Researcher: The target is a tail fiber assembly protein from unclassified Caudoviricetes.

Target sequence: MAITCTWSVSDMQHTDATGGVFLVYWSCVAASDGTPSYTATEGGKLRCEPDPSAPGYIAYADLTEADVLGWVYNSLIEGDETAAEAKARVEADRTAKVQGQIDRAATTASGVPWSTDPEIVGPVE

Starting binder: EEEVEIEEELDFEELFDLAEKILNGEIPRREYRARFKAPPGNARIYEDDDEVIIVIETDNGEYILFVR

Modeller: The structures and binding outcomes here are all computed, not measured.

Researcher: The first trial changes binder Glu20 to Arg. Glu20, in helix 1, forms salt bridges with target Lys45 and Arg47. Which direction does binding move?

Modeller: Downward, by prediction. The variant cannot be placed reliably on the target, probably because a positive charge now faces positive residues. The starting design remains the incumbent.

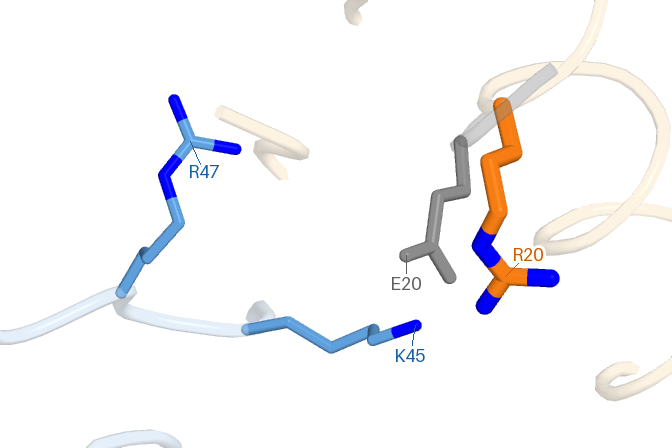
Binder Glu20 to Arg, with the old side chain gray, the new one orange, and target Lys45 and Arg47 blue. These views use one predicted model apiece and draw its polar contacts as dashes; the discussion ignores those that don't recur across predictions.

Researcher: After binder Glu20 to Ser, at the same salt-bridging position, does it bind more or less avidly?

Modeller: Far less avidly, the prediction suggests, again with no dependable pose. Serine is presumably too short and neutral to replace the salt bridges.

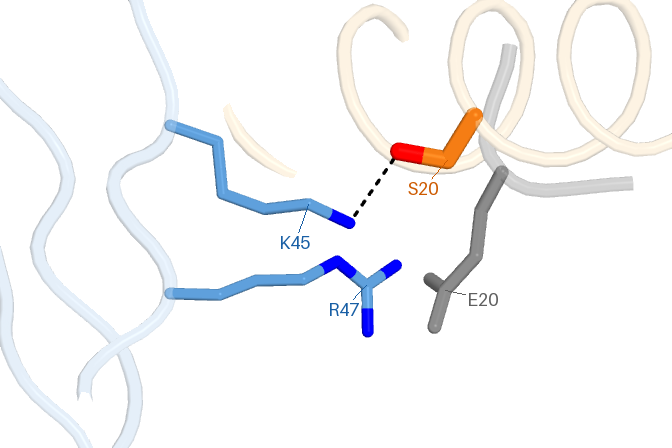
Binder Glu20 to Ser, near target Lys45 and Arg47.

Researcher: Binder Arg68, in the terminal loop, makes backbone hydrogen bonds with target Lys45 and Arg47. State how Arg68 to Gln alters the interaction.

Modeller: The predicted interaction is enhanced, and Gln68 joins the incumbent. It keeps the backbone pairing with target Lys45, rests against Leu46, and hydrogen-bonds with both the side chain and backbone of Arg47. Removing a positive charge beside these basic residues may also help.

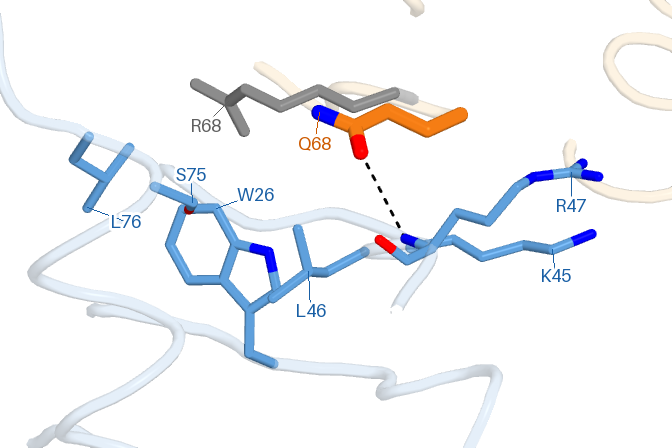
Binder Arg68 to Gln, with target residues including Lys45, Leu46 and Arg47.

Researcher: Binder Phe66, in strand 5, lies against target Glu42 and pairs its backbone with Gly43 and Lys45. Good or bad for binding: Phe66 to Met?

Modeller: Bad, as modelled, so Phe66 stays. Methionine keeps those contacts and also reaches target Trp26 and Leu76, so the contacts don't explain the decline. A rigid ring may fit better than a flexible chain.

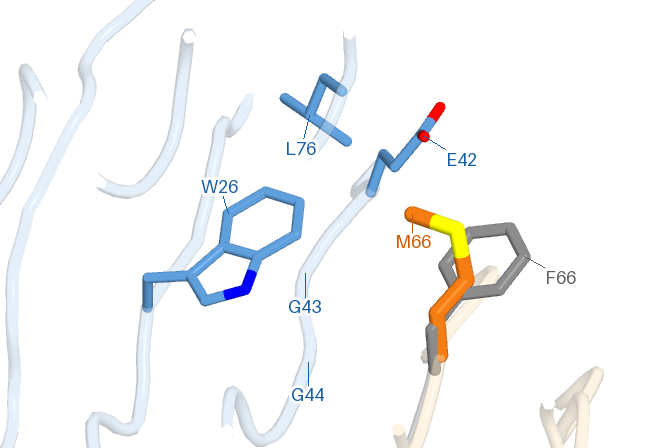
Binder Phe66 to Met, with target Trp26, Glu42, Gly43, Gly44 and Leu76.

Researcher: Binder Tyr63, on the same strand, rests on target Thr41. Which way does binding move with Tyr63 to Met?

Modeller: Sharply downward in the prediction. Methionine still touches Thr41, but the binder shifts, and its Gln68 loses the backbone bond to target Lys45 and the contact with Leu46. Tyr63, which stays, may help seat the whole strand.

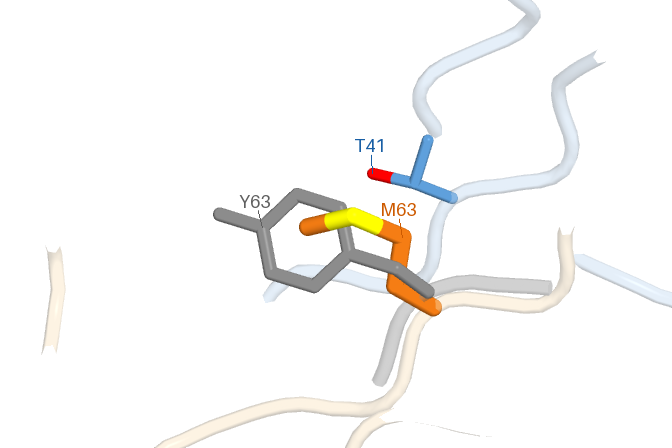
Binder Tyr63 to Met, beside target Thr41.

Researcher: This trial combines binder Glu20 to Leu and Asn60 to Leu. In the incumbent, Glu20 bridges to target Lys45, while loop residue Asn60 touches target Tyr38 and pairs its backbone with Thr39. Is binding more or less avid?

Modeller: Much less avid, by prediction, and neither substitution is kept. Leu20 only grazes target Lys45, while Leu60 keeps the backbone bond and contacts target Pro36 instead of Tyr38. The lost salt bridge is a likely cause, but this trial cannot separate the two changes.

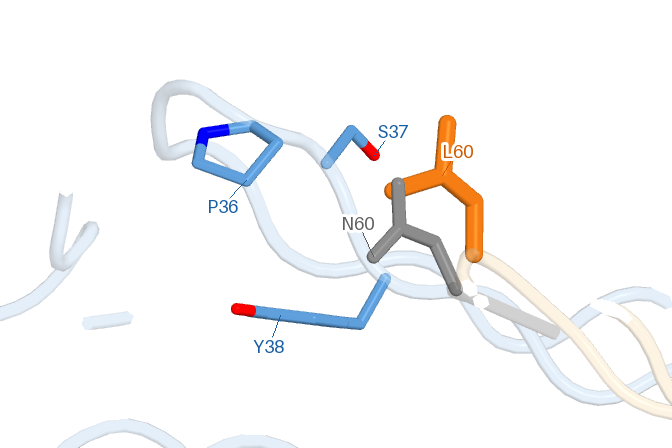
Binder Asn60 to Leu, with target Pro36, Ser37 and Tyr38.

Researcher: How does binder Glu20 to Asn, replacing the partner of target Lys45, alter the interaction?

Modeller: The computed interaction is greatly diminished, and the binder's placement is uncertain. A polar amide apparently cannot stand in for the negative charge.

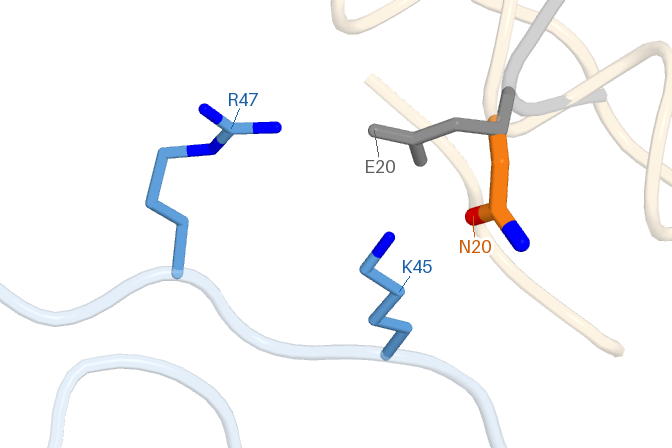
Binder Glu20 to Asn, laid onto the incumbent's pose near target Lys45 and Arg47.

Researcher: Good or bad for binding: binder Glu20 to Phe, again opposite target Lys45?

Modeller: Very bad, as predicted, with no trustworthy arrangement of the complex. Aromatic bulk seems no substitute for the salt bridge, and Glu20 stays.

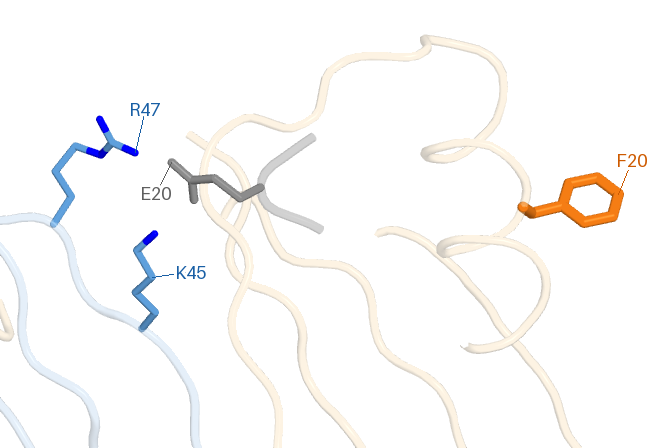
Binder Glu20 to Phe, overlaid on the incumbent's pose near target Lys45 and Arg47.

Researcher: Binder Asn60 contacts target Tyr38 and Thr39. Which direction does binding move with Asn60 to His?

Modeller: Downward, as modelled. Histidine retains the backbone bond to Thr39 but loses the Tyr38 contact, perhaps because its ring fits this loop poorly. The incumbent stands.

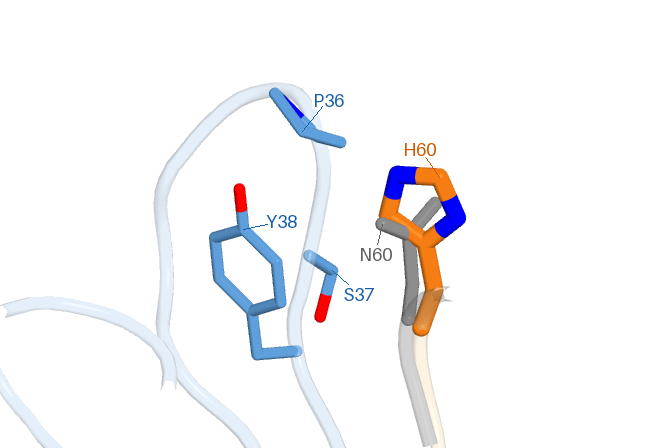
Binder Asn60 to His, with target Pro36, Ser37 and Tyr38.

Researcher: Binder Phe66 to Asn replaces the ring lying against target Glu42. Does it bind more or less avidly?

Modeller: Far less avidly, the prediction suggests. Asn66 keeps the backbone pairing and hydrogen-bonds to Glu42, while binder Asn60 loses touch with target Tyr38. The new bond probably cannot repay the loss of a broad nonpolar surface.

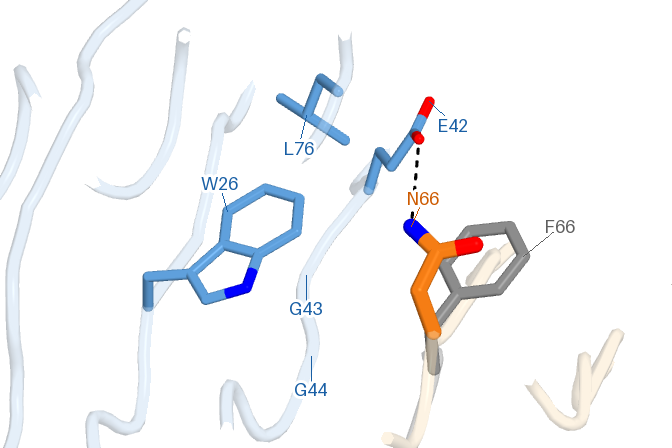
Binder Phe66 to Asn, with target Trp26, Glu42, Gly43, Gly44 and Leu76.

Researcher: State how binder Phe66 to Tyr, at that same contact with target Glu42, alters the interaction.

Modeller: The predicted interaction is diminished, so Phe66 remains. Tyrosine preserves the contacts, touches target Trp26 and adds a hydrogen bond to Glu42, none of which explains the decline. Partly burying its hydroxyl may cost more than the bond returns.

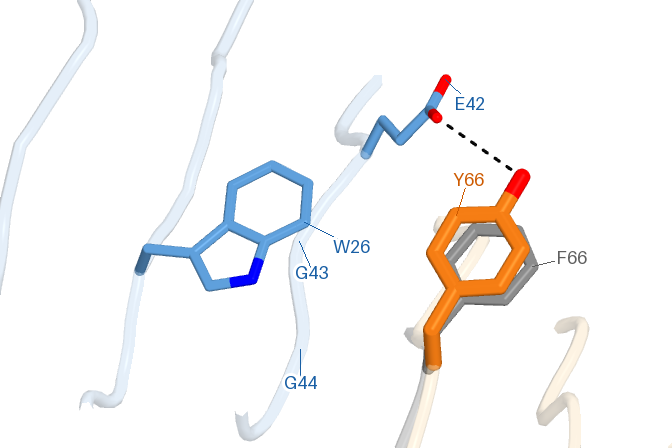
Binder Phe66 to Tyr, with target Trp26, Glu42, Gly43 and Gly44.

Researcher: Good or bad for binding: binder Glu20 to Lys, at the salt bridge with target Lys45?

Modeller: Very bad, by prediction, and no reliable pose emerges. As with arginine, the attraction is gone and repulsion probably takes its place.

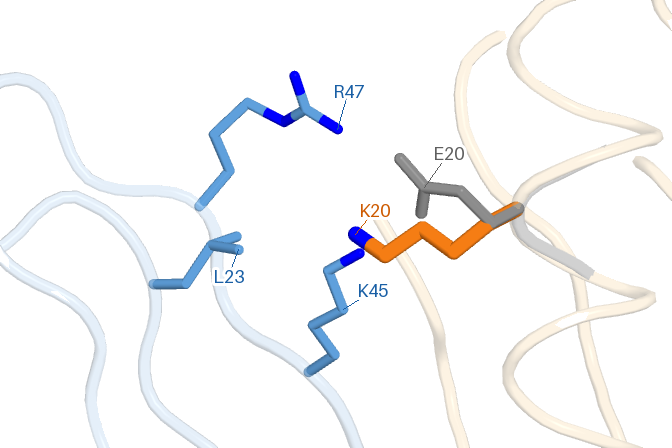
Binder Glu20 to Lys, laid onto the incumbent's pose near target Leu23, Lys45 and Arg47.

Researcher: Which way does binding move with binder Asn60 to Thr, in the loop touching target Tyr38 and Thr39?

Modeller: Steeply downward, as computed, leaving the incumbent in place. The pose is too uncertain for contacts to explain it. Threonine branches close to the backbone and might distort the loop.

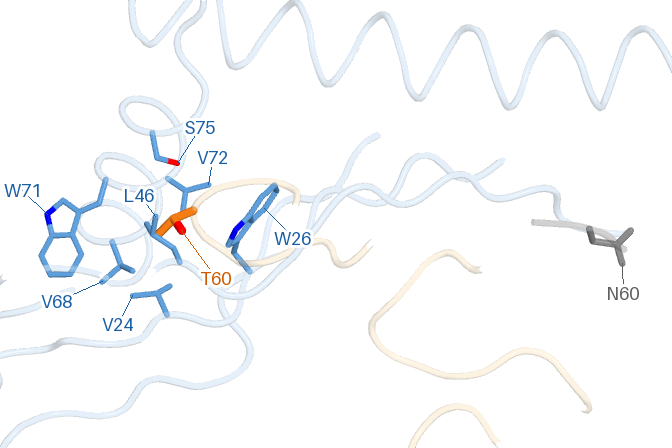
Binder Asn60 to Thr, overlaid on the incumbent's pose, with target residues including Trp26, Leu46 and Trp71.

Researcher: Now binder Asn60 to Leu comes with Gly61 to Ala. Asn60 contacts target Tyr38 and Thr39, while Gly61, in strand 5, just brushes target Thr39 and Gln101. Is binding more or less avid?

Modeller: More avid, the prediction suggests, and both substitutions enter the incumbent. Leu60 lies against target Pro36 and Tyr38 and keeps the Thr39 backbone bond, while Ala61 has the same faint contacts as glycine. Leucine may suit that nonpolar patch and alanine may stiffen the strand, but neither can be credited alone.

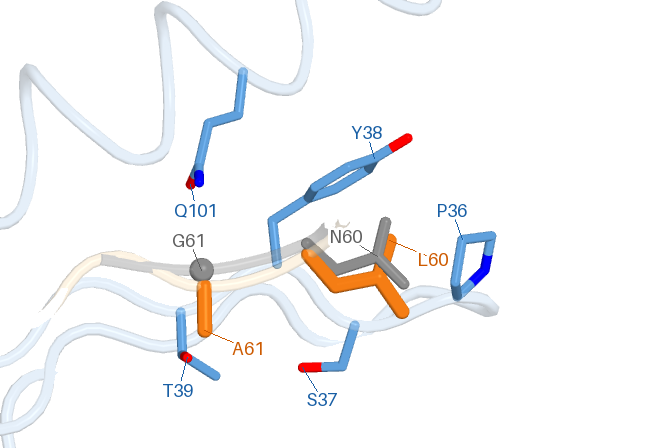
Binder Asn60 to Leu and Gly61 to Ala, with target Pro36, Ser37, Tyr38, Thr39 and Gln101.

Researcher: Binder Ile64, in strand 5, pairs its backbone with target Thr41 and Gly43. How does Ile64 to Leu alter the interaction?

Modeller: It leaves the predicted interaction about the same, so Ile64 stays. Leucine keeps the pairing and touches target Glu42. The backbone probably matters more here than the choice between these similar side chains.

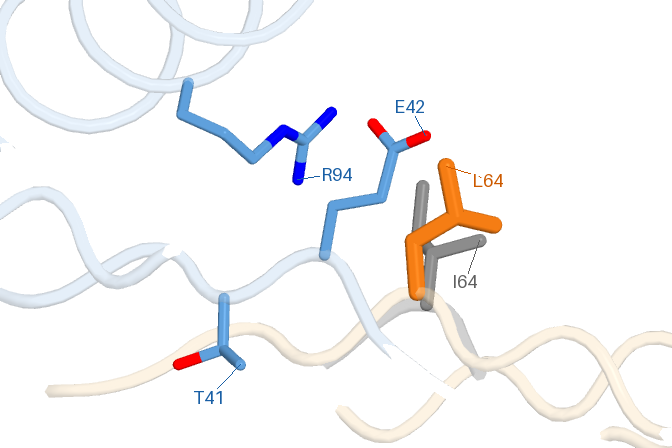
Binder Ile64 to Leu, with target Thr41, Glu42 and Arg94.

Researcher: Binder Val67, also in strand 5, sits against target Lys45. Good or bad for binding: Val67 to Trp?

Modeller: Good, as modelled, and Trp67 is carried forward. It spreads across target Tyr25, Gly44 and Lys45. The broad indole plausibly fills the space over the glycine that valine cannot reach. Binder Gln68 also gains a hydrogen bond from its backbone to target Lys45.

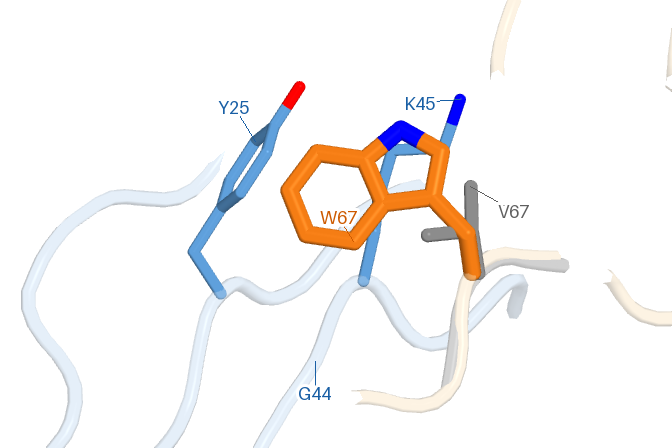
Binder Val67 to Trp, with target Tyr25, Gly44 and Lys45.

Researcher: Which design is best overall?

Modeller: The one carrying Asn60 to Leu, Gly61 to Ala, Val67 to Trp and Arg68 to Gln. It is predicted to bind far better than the start, with a confidently modelled interface.

Final binder: EEEVEIEEELDFEELFDLAEKILNGEIPRREYRARFKAPPGNARIYEDDDEVIIVIETDLAEYILFWQ

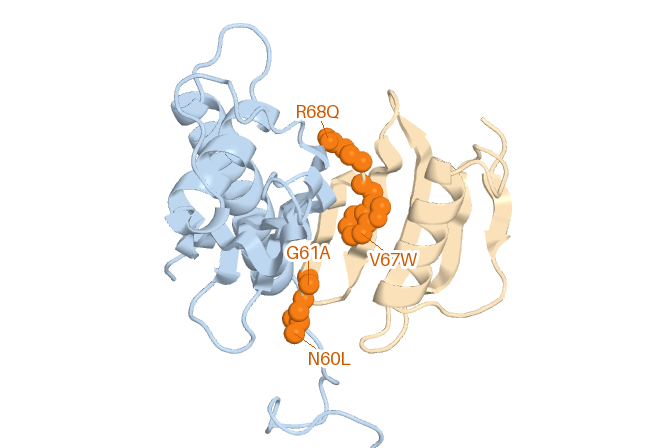
The final complex, with the target pale blue, the binder pale orange and the side chains that differ from the start as orange spheres.

Researcher: What does this target want from a binder?

Modeller: The predictions favor a strand whose backbone, at binder positions 60, 62, 64, 66 and 68, pairs along target Thr39 to Lys45. Salt bridges accompany it, from binder Glu20 to target Lys45 and from binder Glu62, which no trial varies, to target Lys97.

Along that strand, they favor Leu60, together with Ala61, by target Pro36 and Tyr38, and either isoleucine or leucine at 64. They prefer aromatic side chains at three binder positions: Tyr63 on target Thr41, Phe66 on target Glu42, and Trp67 over target Tyr25 and Gly44. Neutral, polar Gln68 is preferred to arginine beside target Arg47.

They disfavor neutralizing or reversing the charge of binder Glu20, histidine or threonine at 60, methionine at 63, and flexible or more polar replacements for Phe66, even ones that add contacts.